The target is a YlxR domain-containing protein from Agrococcus: MPIRMCLGCRMRCEQDALVRLVAANGAVVVDEGRRLPGRGAWVHSDAACVQRATRSLGHALRSRGLDATPIEAWAARLAGDGHDRKTETTMDN

The starting design is a 66-residue minibinder: PEEEVIRGVLEIARLMDYSPREIRRFERALRRASPRELRRYRRALERRDYVRMLDRLFRWADRHIQ

Folding the sequences together gives this model.
Amino acid sequence: MPIRMCLGCRMRCEQDALVRLVAANGAVVVDEGRRLPGRGAWVHSDAACVQRATRSLGHALRSRGLDATPIEAWAARLAGDGHDRKTETTMDN
Amino acid sequence: PEEEVIRGVLEIARLMDYSPREIRRFERALRRASPRELRRYRRALERRDYVRMLDRLFRWADRHIQ
Repeated sequence: MPIRMCLGCRMRCEQDALVRLVAANGAVVVDEGRRLPGRGAWVHSDAACVQRATRSLGHALRSRGLDATPIEAWAARLAGDGHDRKTETTMDN
Repeated sequence: PEEEVIRGVLEIARLMDYSPREIRRFERALRRASPRELRRYRRALERRDYVRMLDRLFRWADRHIQ
């Protein structure tokens, strides 16, 4: 099982403990279990690591002008993900 | 000393999921590097400045290595 580095916290982790981020159609998306083509980066599925990684995504994925909105939205759901997600669904606060 | 730096950079490249082809190109570039350039890579490893280090190495290799 491959060991990868989390882009957020820089810890060495088994690949199964991380999620893969890729550039697709000008945005950064989570490649859930499928191998999308192109350069990938690996990150823990938690808000802190995703938030830290966002600053490095352009360099890590070797792609400029990436829209990070999808991954930021995904990270926000992780941060608010307890038992009740009602406040998370009111996205226009 | 020089081999240690090269091996260290290549290990980080594997951890960052660079392809075997990209890693071979990195190795080629690193083995052509001057002692001064290798000291820069050593410092980047020590600082854990991995993403910027590999991005720079990739760009250099892309321009100068087949």

The target site is rich in arginine (R4, R10, R12, R39, R62), with I3, M5, W42, H59 and A60 offering surfaces to pack against. All structures and binding effects here are computed, not measured, and may be mistaken. Each mutant carries binder substitutions and is compared with its parent, the best design so far.

## Mutant 1

Problem: Binder R48 rests against target R10 and makes a backbone hydrogen bond to it. Would ordering R48M give a better predicted binder?

Solution: No, an equivalent one, so the parent stays. M48 keeps both contacts, suggesting that neither requires arginine.

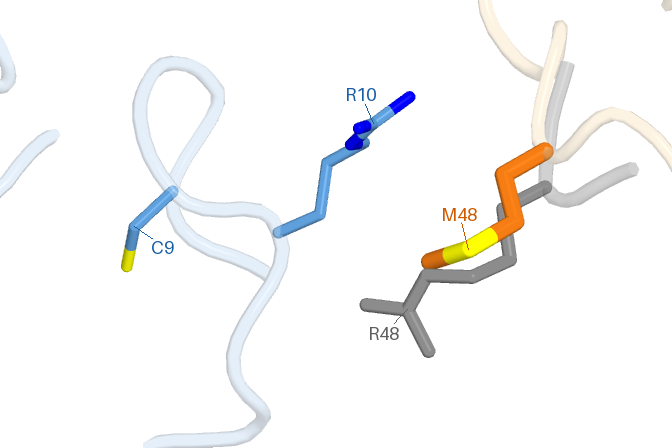
R48M beside target C9 and R10, with the old side chain gray, the new one orange and target residues blue. Throughout, dashed lines are the polar contacts of just the one model drawn; the discussion ignores those that don't recur across predictions.

## Mutant 2

Problem: Binder E11 grazes target R12, M16 contacts target M5 and R39, and D17 bonds to target R4, R39 and W42. True or false: E11Q/M16V/D17E is predicted to bind about as well as the parent?

Solution: False; predicted binding is far worse. No reliable pose emerges. Lengthening D17 may disrupt its bonds, but the substitutions cannot be separated.

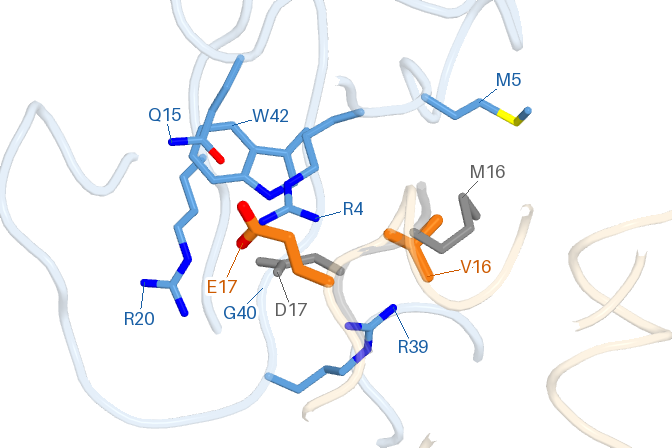
D17E and M16V, overlaid on the parent's pose, near target R4, M5, R39 and W42.

## Mutant 3

Problem: Binder M16 lies against target M5, E22 forms a salt bridge with target R62, and Y50 touches target M5 and R10. What is the verdict on M16W/E22D/Y50V?

Solution: Unfavorable: much weaker predicted binding. The binder cannot be placed with confidence. Crowding at 16 or lost reach at 22 and 50 could contribute.

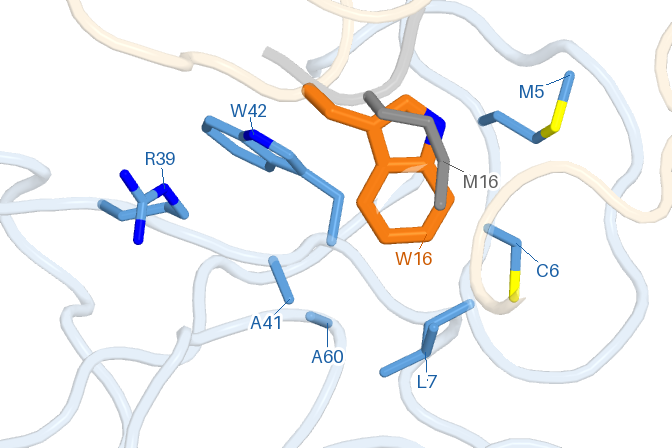
M16W near target M5, L7, R39 and W42.

## Mutant 4

Problem: Binder Y50 touches target M5 and R10, D55 hydrogen-bonds to target H59, and F58 leans on target R62. Does binding drop with Y50W/D55Q/F58Q?

Solution: Yes, predicted binding drops sharply. The pose is uncertain, so contacts cannot show which of these helix 4 changes matters.

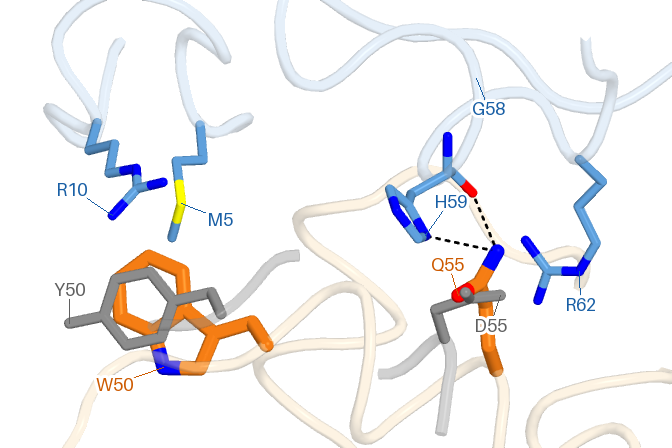
Y50W and D55Q with target M5, R10, H59 and R62.

## Mutant 5

Problem: Binder D17 bonds to target R4, R39 and W42, R48 contacts target R10, and V51 sits against target S56, H59 and A60. What does D17E/R48M/V51I do to affinity?

Solution: It greatly lowers predicted affinity, leaving no dependable pose. Since R48M alone is neutral, suspicion falls on the larger side chains at 17 and 51.

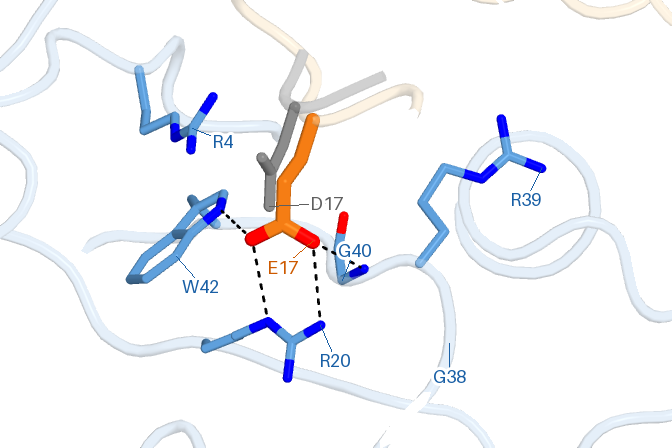
D17E among target R4, R39, G40 and W42.

## Mutant 6

Problem: Binder loop residue Y18 lies against target R39. Would ordering Y18W give a better binder?

Solution: No, a worse one is predicted. W18 has no lasting contact and the pose shifts. Backbone hydrogen bonds to target R39 and R10 disappear, despite gains such as a salt bridge from binder E22 to target R39. The larger ring probably fits this loop poorly.

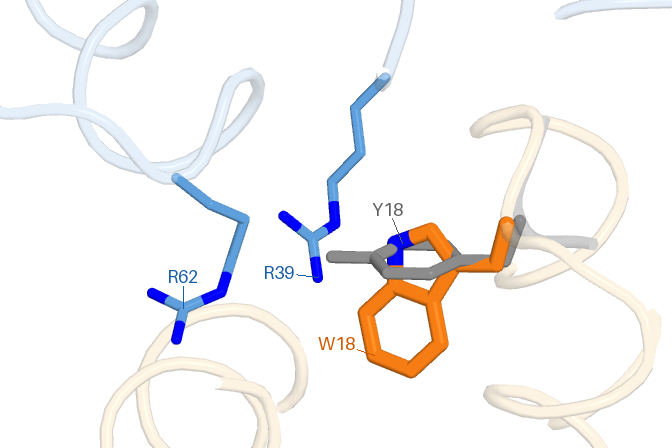
Y18W near target R39 and R62.

## Mutant 7

Problem: Binder L15, in helix 1, nestles among target I3, R4, M5 and R12, while Y18 touches target R39 and F58 touches target R62. True or false: L15Y/Y18E/F58D leaves predicted binding about equal?

Solution: False; modelled binding is worse. E18 pairs with target R39 and R62, and D58 with target R62. However, Y15 loses packing against target R4 and M5, and backbone hydrogen bonds to target R39 vanish. New salt bridges apparently cannot repay those losses.

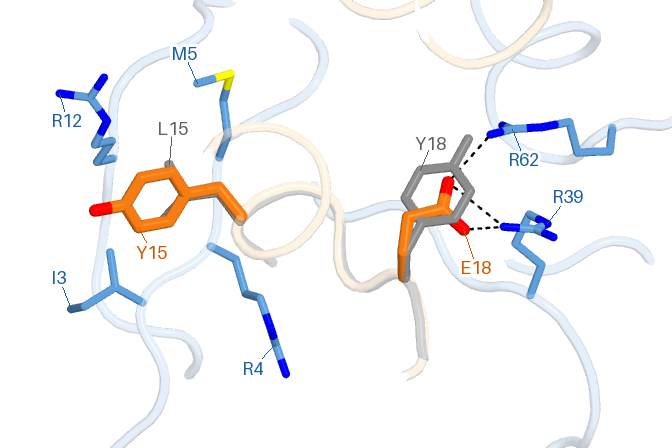
L15Y and Y18E with target I3, R4, M5, R12, R39 and R62.

## Mutant 8

Problem: Binder L15 fills the patch around target M5, R48 contacts target R10, and F58 meets target R62. What is the verdict on L15M/R48E/F58M?

Solution: Unfavorable: far weaker computed binding. All three positions keep their contacts and E48 adds a salt bridge to target R10, while binder D17 loses its backbone hydrogen bond to target R39. The contacts do not explain so large a drop.

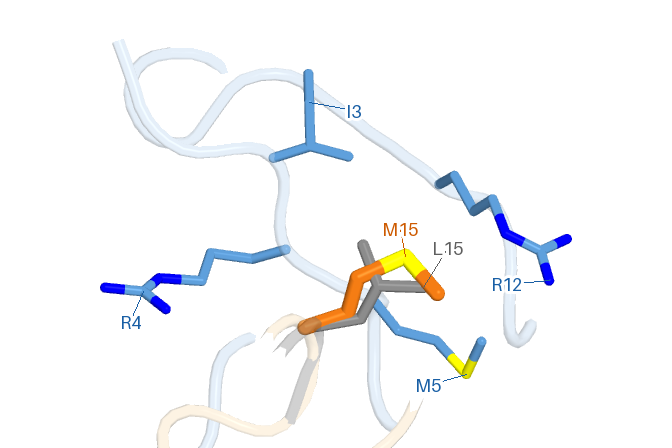
L15M among target I3, R4, M5 and R12.

## Mutant 9

Problem: Binder D17 pairs with target R4, D55 hydrogen-bonds to target H59, and F58 rests on target R62. Does binding drop with D17V/D55T/F58Y?

Solution: Yes, it is predicted to drop steeply, with no trustworthy pose. Removing two acids facing a positive surface is a plausible cause, though no substitution is isolated.

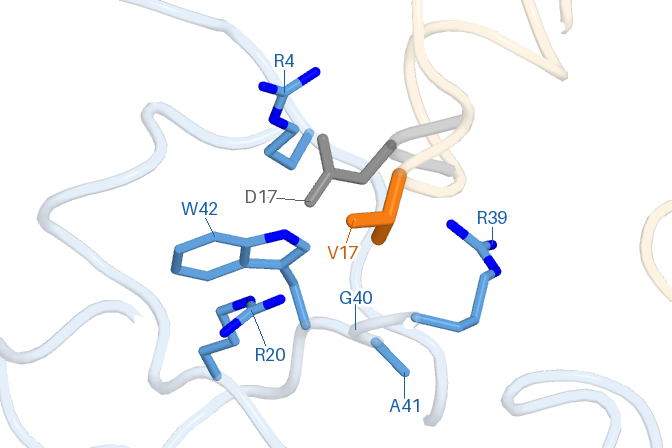
D17V, overlaid on the parent's pose, near target R4, R39 and W42.

## Mutant 10

Problem: Binder R14 makes a backbone hydrogen bond to target R4, D17 bonds to target R4, R39 and W42, and R48 contacts target R10. What does R14Q/D17S/R48K do to affinity?

Solution: It lowers predicted affinity. Q14 keeps the backbone bond, but K48 stops packing against target R10. S17 gains a hydrogen bond to the target G40 backbone while losing the R4 salt bridge and W42 contacts, probably a poor trade.

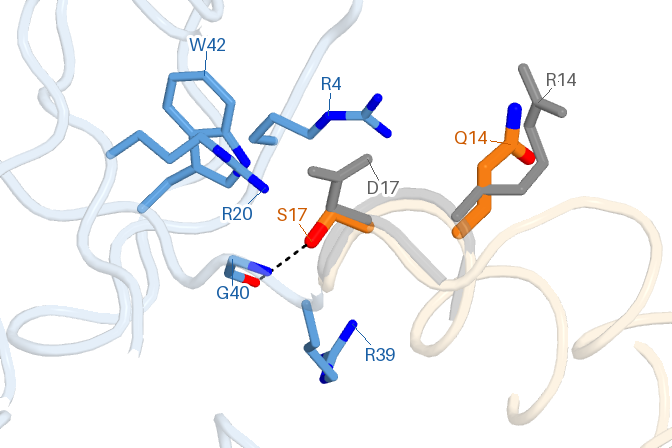
D17S and R14Q beside target R4, R39, G40 and W42.

## Mutant 11

Problem: Binder L15 sits among target I3, R4, M5 and R12, bonding backbone to backbone with M5. Would ordering L15E give a better binder?

Solution: No, a far worse one is predicted, without a credible pose. Despite the nearby arginines, this patch seems to need nonpolar packing, and burying a charge is costly.

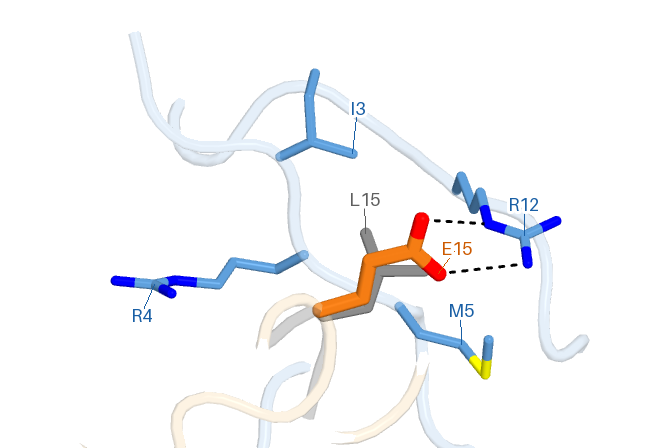
L15E among target I3, R4, M5 and R12.

## Mutant 12

Problem: Binder V51, in helix 4, touches target S56, H59 and A60. True or false: V51A and the parent have about equal predicted binding?

Solution: False; the mutant is predicted to bind better and becomes the parent. A51 touches only target A60. A smaller side chain may let the helices settle together more comfortably, even with fewer contacts.

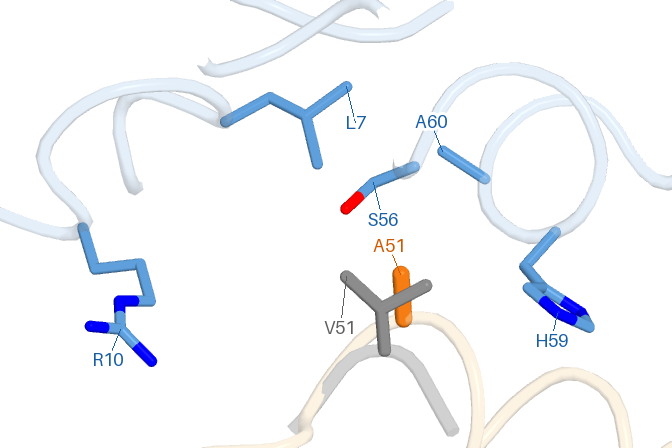
V51A facing target S56, H59 and A60.

## Mutant 13

Problem: Binder I12 brushes target M5 and R12, D55 hydrogen-bonds to target H59, and F58 leans on target R62. What is the verdict on I12L/D55A/F58I?

Solution: Unfavorable: much weaker predicted binding, and an unresolved pose. Alanine has no side-chain hydrogen bond to offer, and isoleucine lacks a flat face for arginine; either loss might matter.

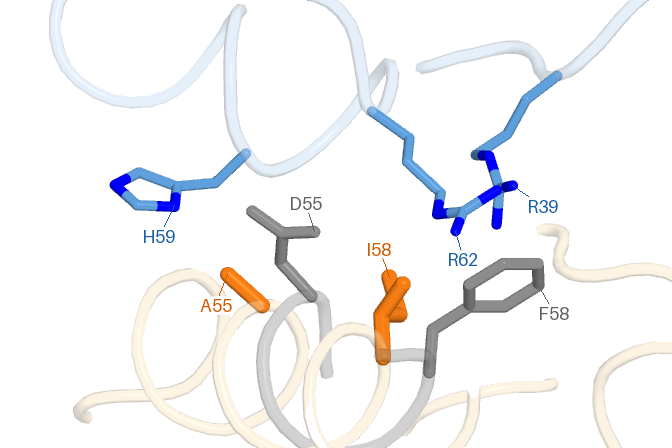
D55A and F58I near target R39, H59 and R62.

## Mutant 14

Problem: Binder E22 pairs with target R62, R48 touches the like-charged target R10, and A51 meets target A60. Does binding drop with E22Y/R48F/A51I?

Solution: Yes, modelled binding drops heavily, and no pose is reliable. Both mutants with I51 fare badly, consistent with crowding there, although each carries other substitutions.

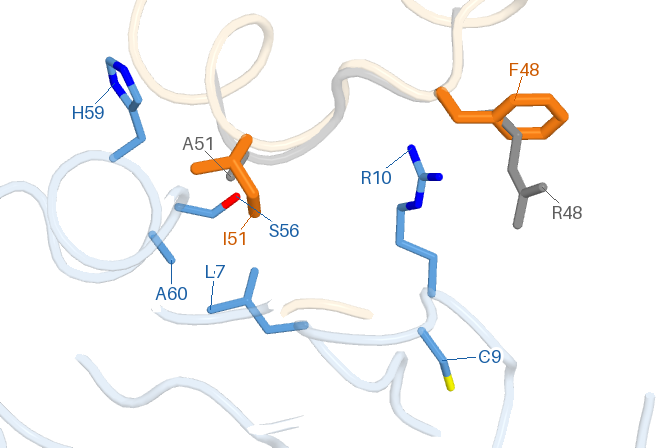
A51I and R48F, overlaid on the parent's pose, near target R10, S56, H59 and A60.

## Mutant 15

Problem: Binder Y50, in helix 4, lies against target M5 and R10. What does Y50W do to affinity?

Solution: It lowers predicted affinity. W50 touches the same residues, so the contacts offer no explanation; the bulkier ring may fit less well.

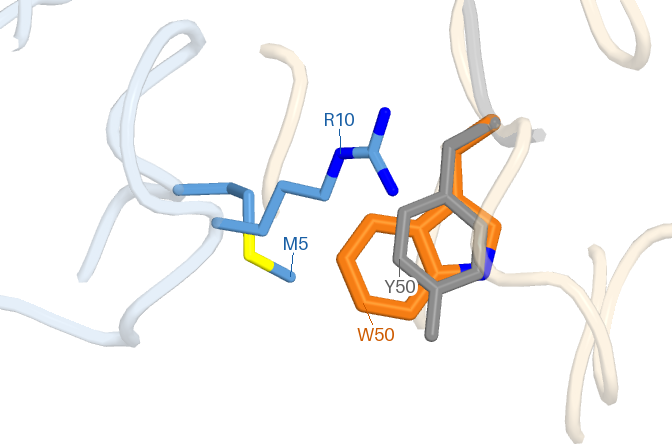
Y50W beside target M5 and R10.

## Mutant 16

Problem: Binder R14 makes a backbone hydrogen bond to target R4, L15 occupies the patch around target M5, and R52 touches target H59. Would ordering R14T/L15Q/R52V give a better binder?

Solution: No, a far worse one is expected, with no convincing pose. As with L15E, a polar side chain at 15 is a likely contributor, though not isolated here.

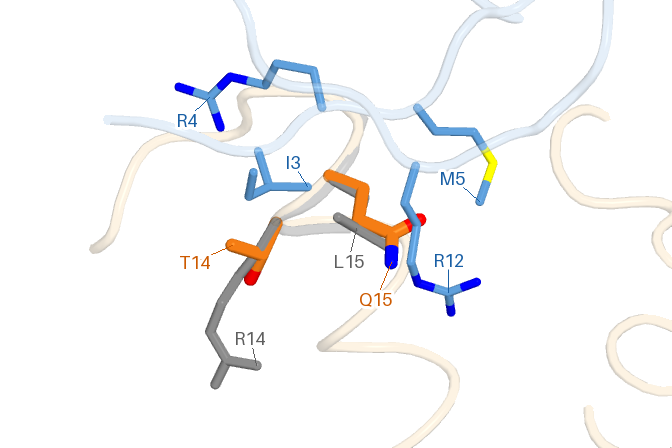
L15Q and R14T, overlaid on the parent's pose, near target I3, R4, M5 and R12.

## Mutant 17

Problem: Binder R48 sits against the like-charged target R10, F58 touches target R62, and R59 has no lasting contact. True or false: R48M/F58Y/R59S leaves predicted binding about equal?

Solution: False; predicted binding is better, and this mutant becomes the parent. M48 touches target R10 without the backbone bond, Y58 stays against target R62, and S59 grazes it. Binder D55 replaces E22 as that arginine's salt-bridge partner. Shedding positive charge may help, but R48M alone is neutral in the starting design, and no single substitution can take the credit.

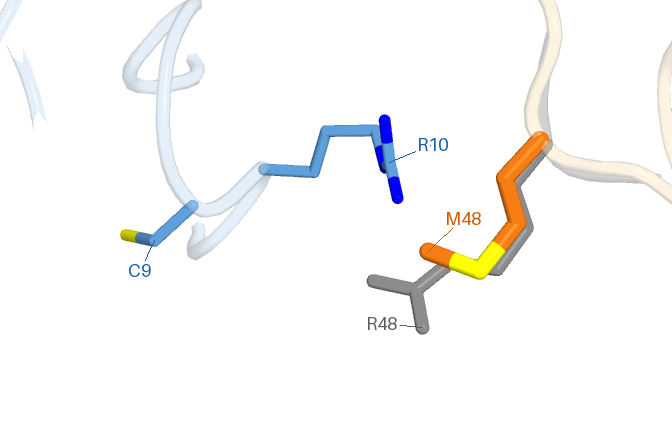
R48M beside target C9 and R10.

## Mutant 18

Problem: Binder E2, in helix 1, makes no persistent target contact. What is the verdict on E2D?

Solution: Indifferent: no real change in predicted binding, so the parent stays. D2 also lacks a steady contact, and exchanging acids away from the interface probably matters little.

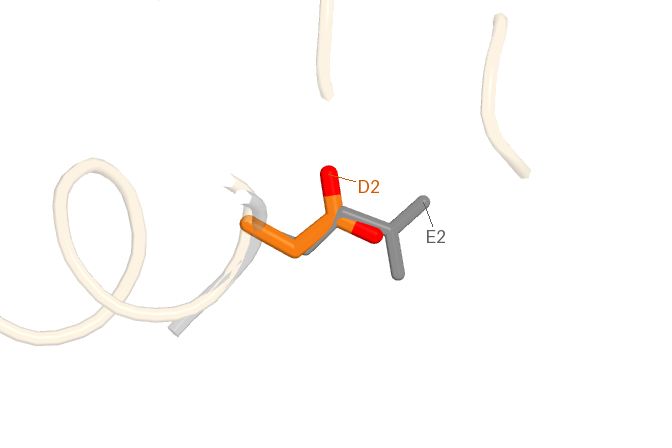
E2D, with no target residue close enough to draw.

## What this target wants

The best design carries R48M, A51 from V51A, F58Y and R59S, and is predicted to bind far better than the start: PEEEVIRGVLEIARLMDYSPREIRRFERALRRASPRELRRYRRALERMDYARMLDRLYSWADRHIQ

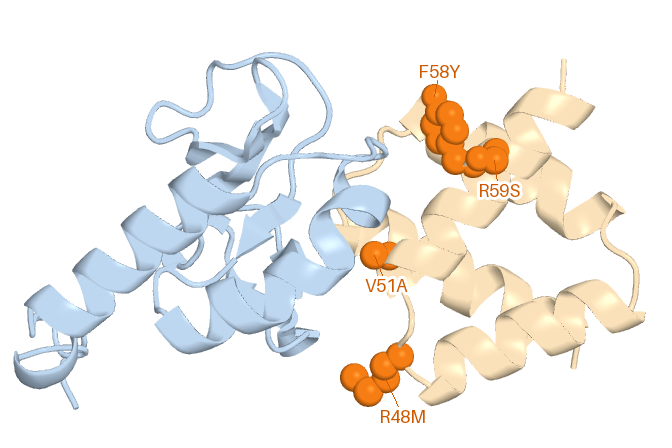
The final complex, with the target pale blue, the binder pale orange and side chains that differ from the start as orange spheres.

The predictions favor two contact regions. In the first, binder L15 supplies nonpolar packing against target I3, R4, M5 and R12, and the short acid D17 links target R4 and W42. Binder Y18 rests on target R39, while backbone hydrogen bonds from positions 14 to 17 secure the segment.

In the second, binder M48 and Y50 meet target R10, with Y50 also touching target M5. The predictions favor a small residue at 51 facing target H59 and A60. The best design also has an aspartate at 55 joining target H59 and R62, and an aromatic ring at 58 against target R62, although evidence for these two positions comes only from combined substitutions.

The predictions argue against charge at 15, replacing D17, tryptophan at 18 or 50, and bulk at 51. Even on this arginine-rich surface, they favor preserving fit and the bonds around positions 15 to 17 over adding acids for extra salt bridges.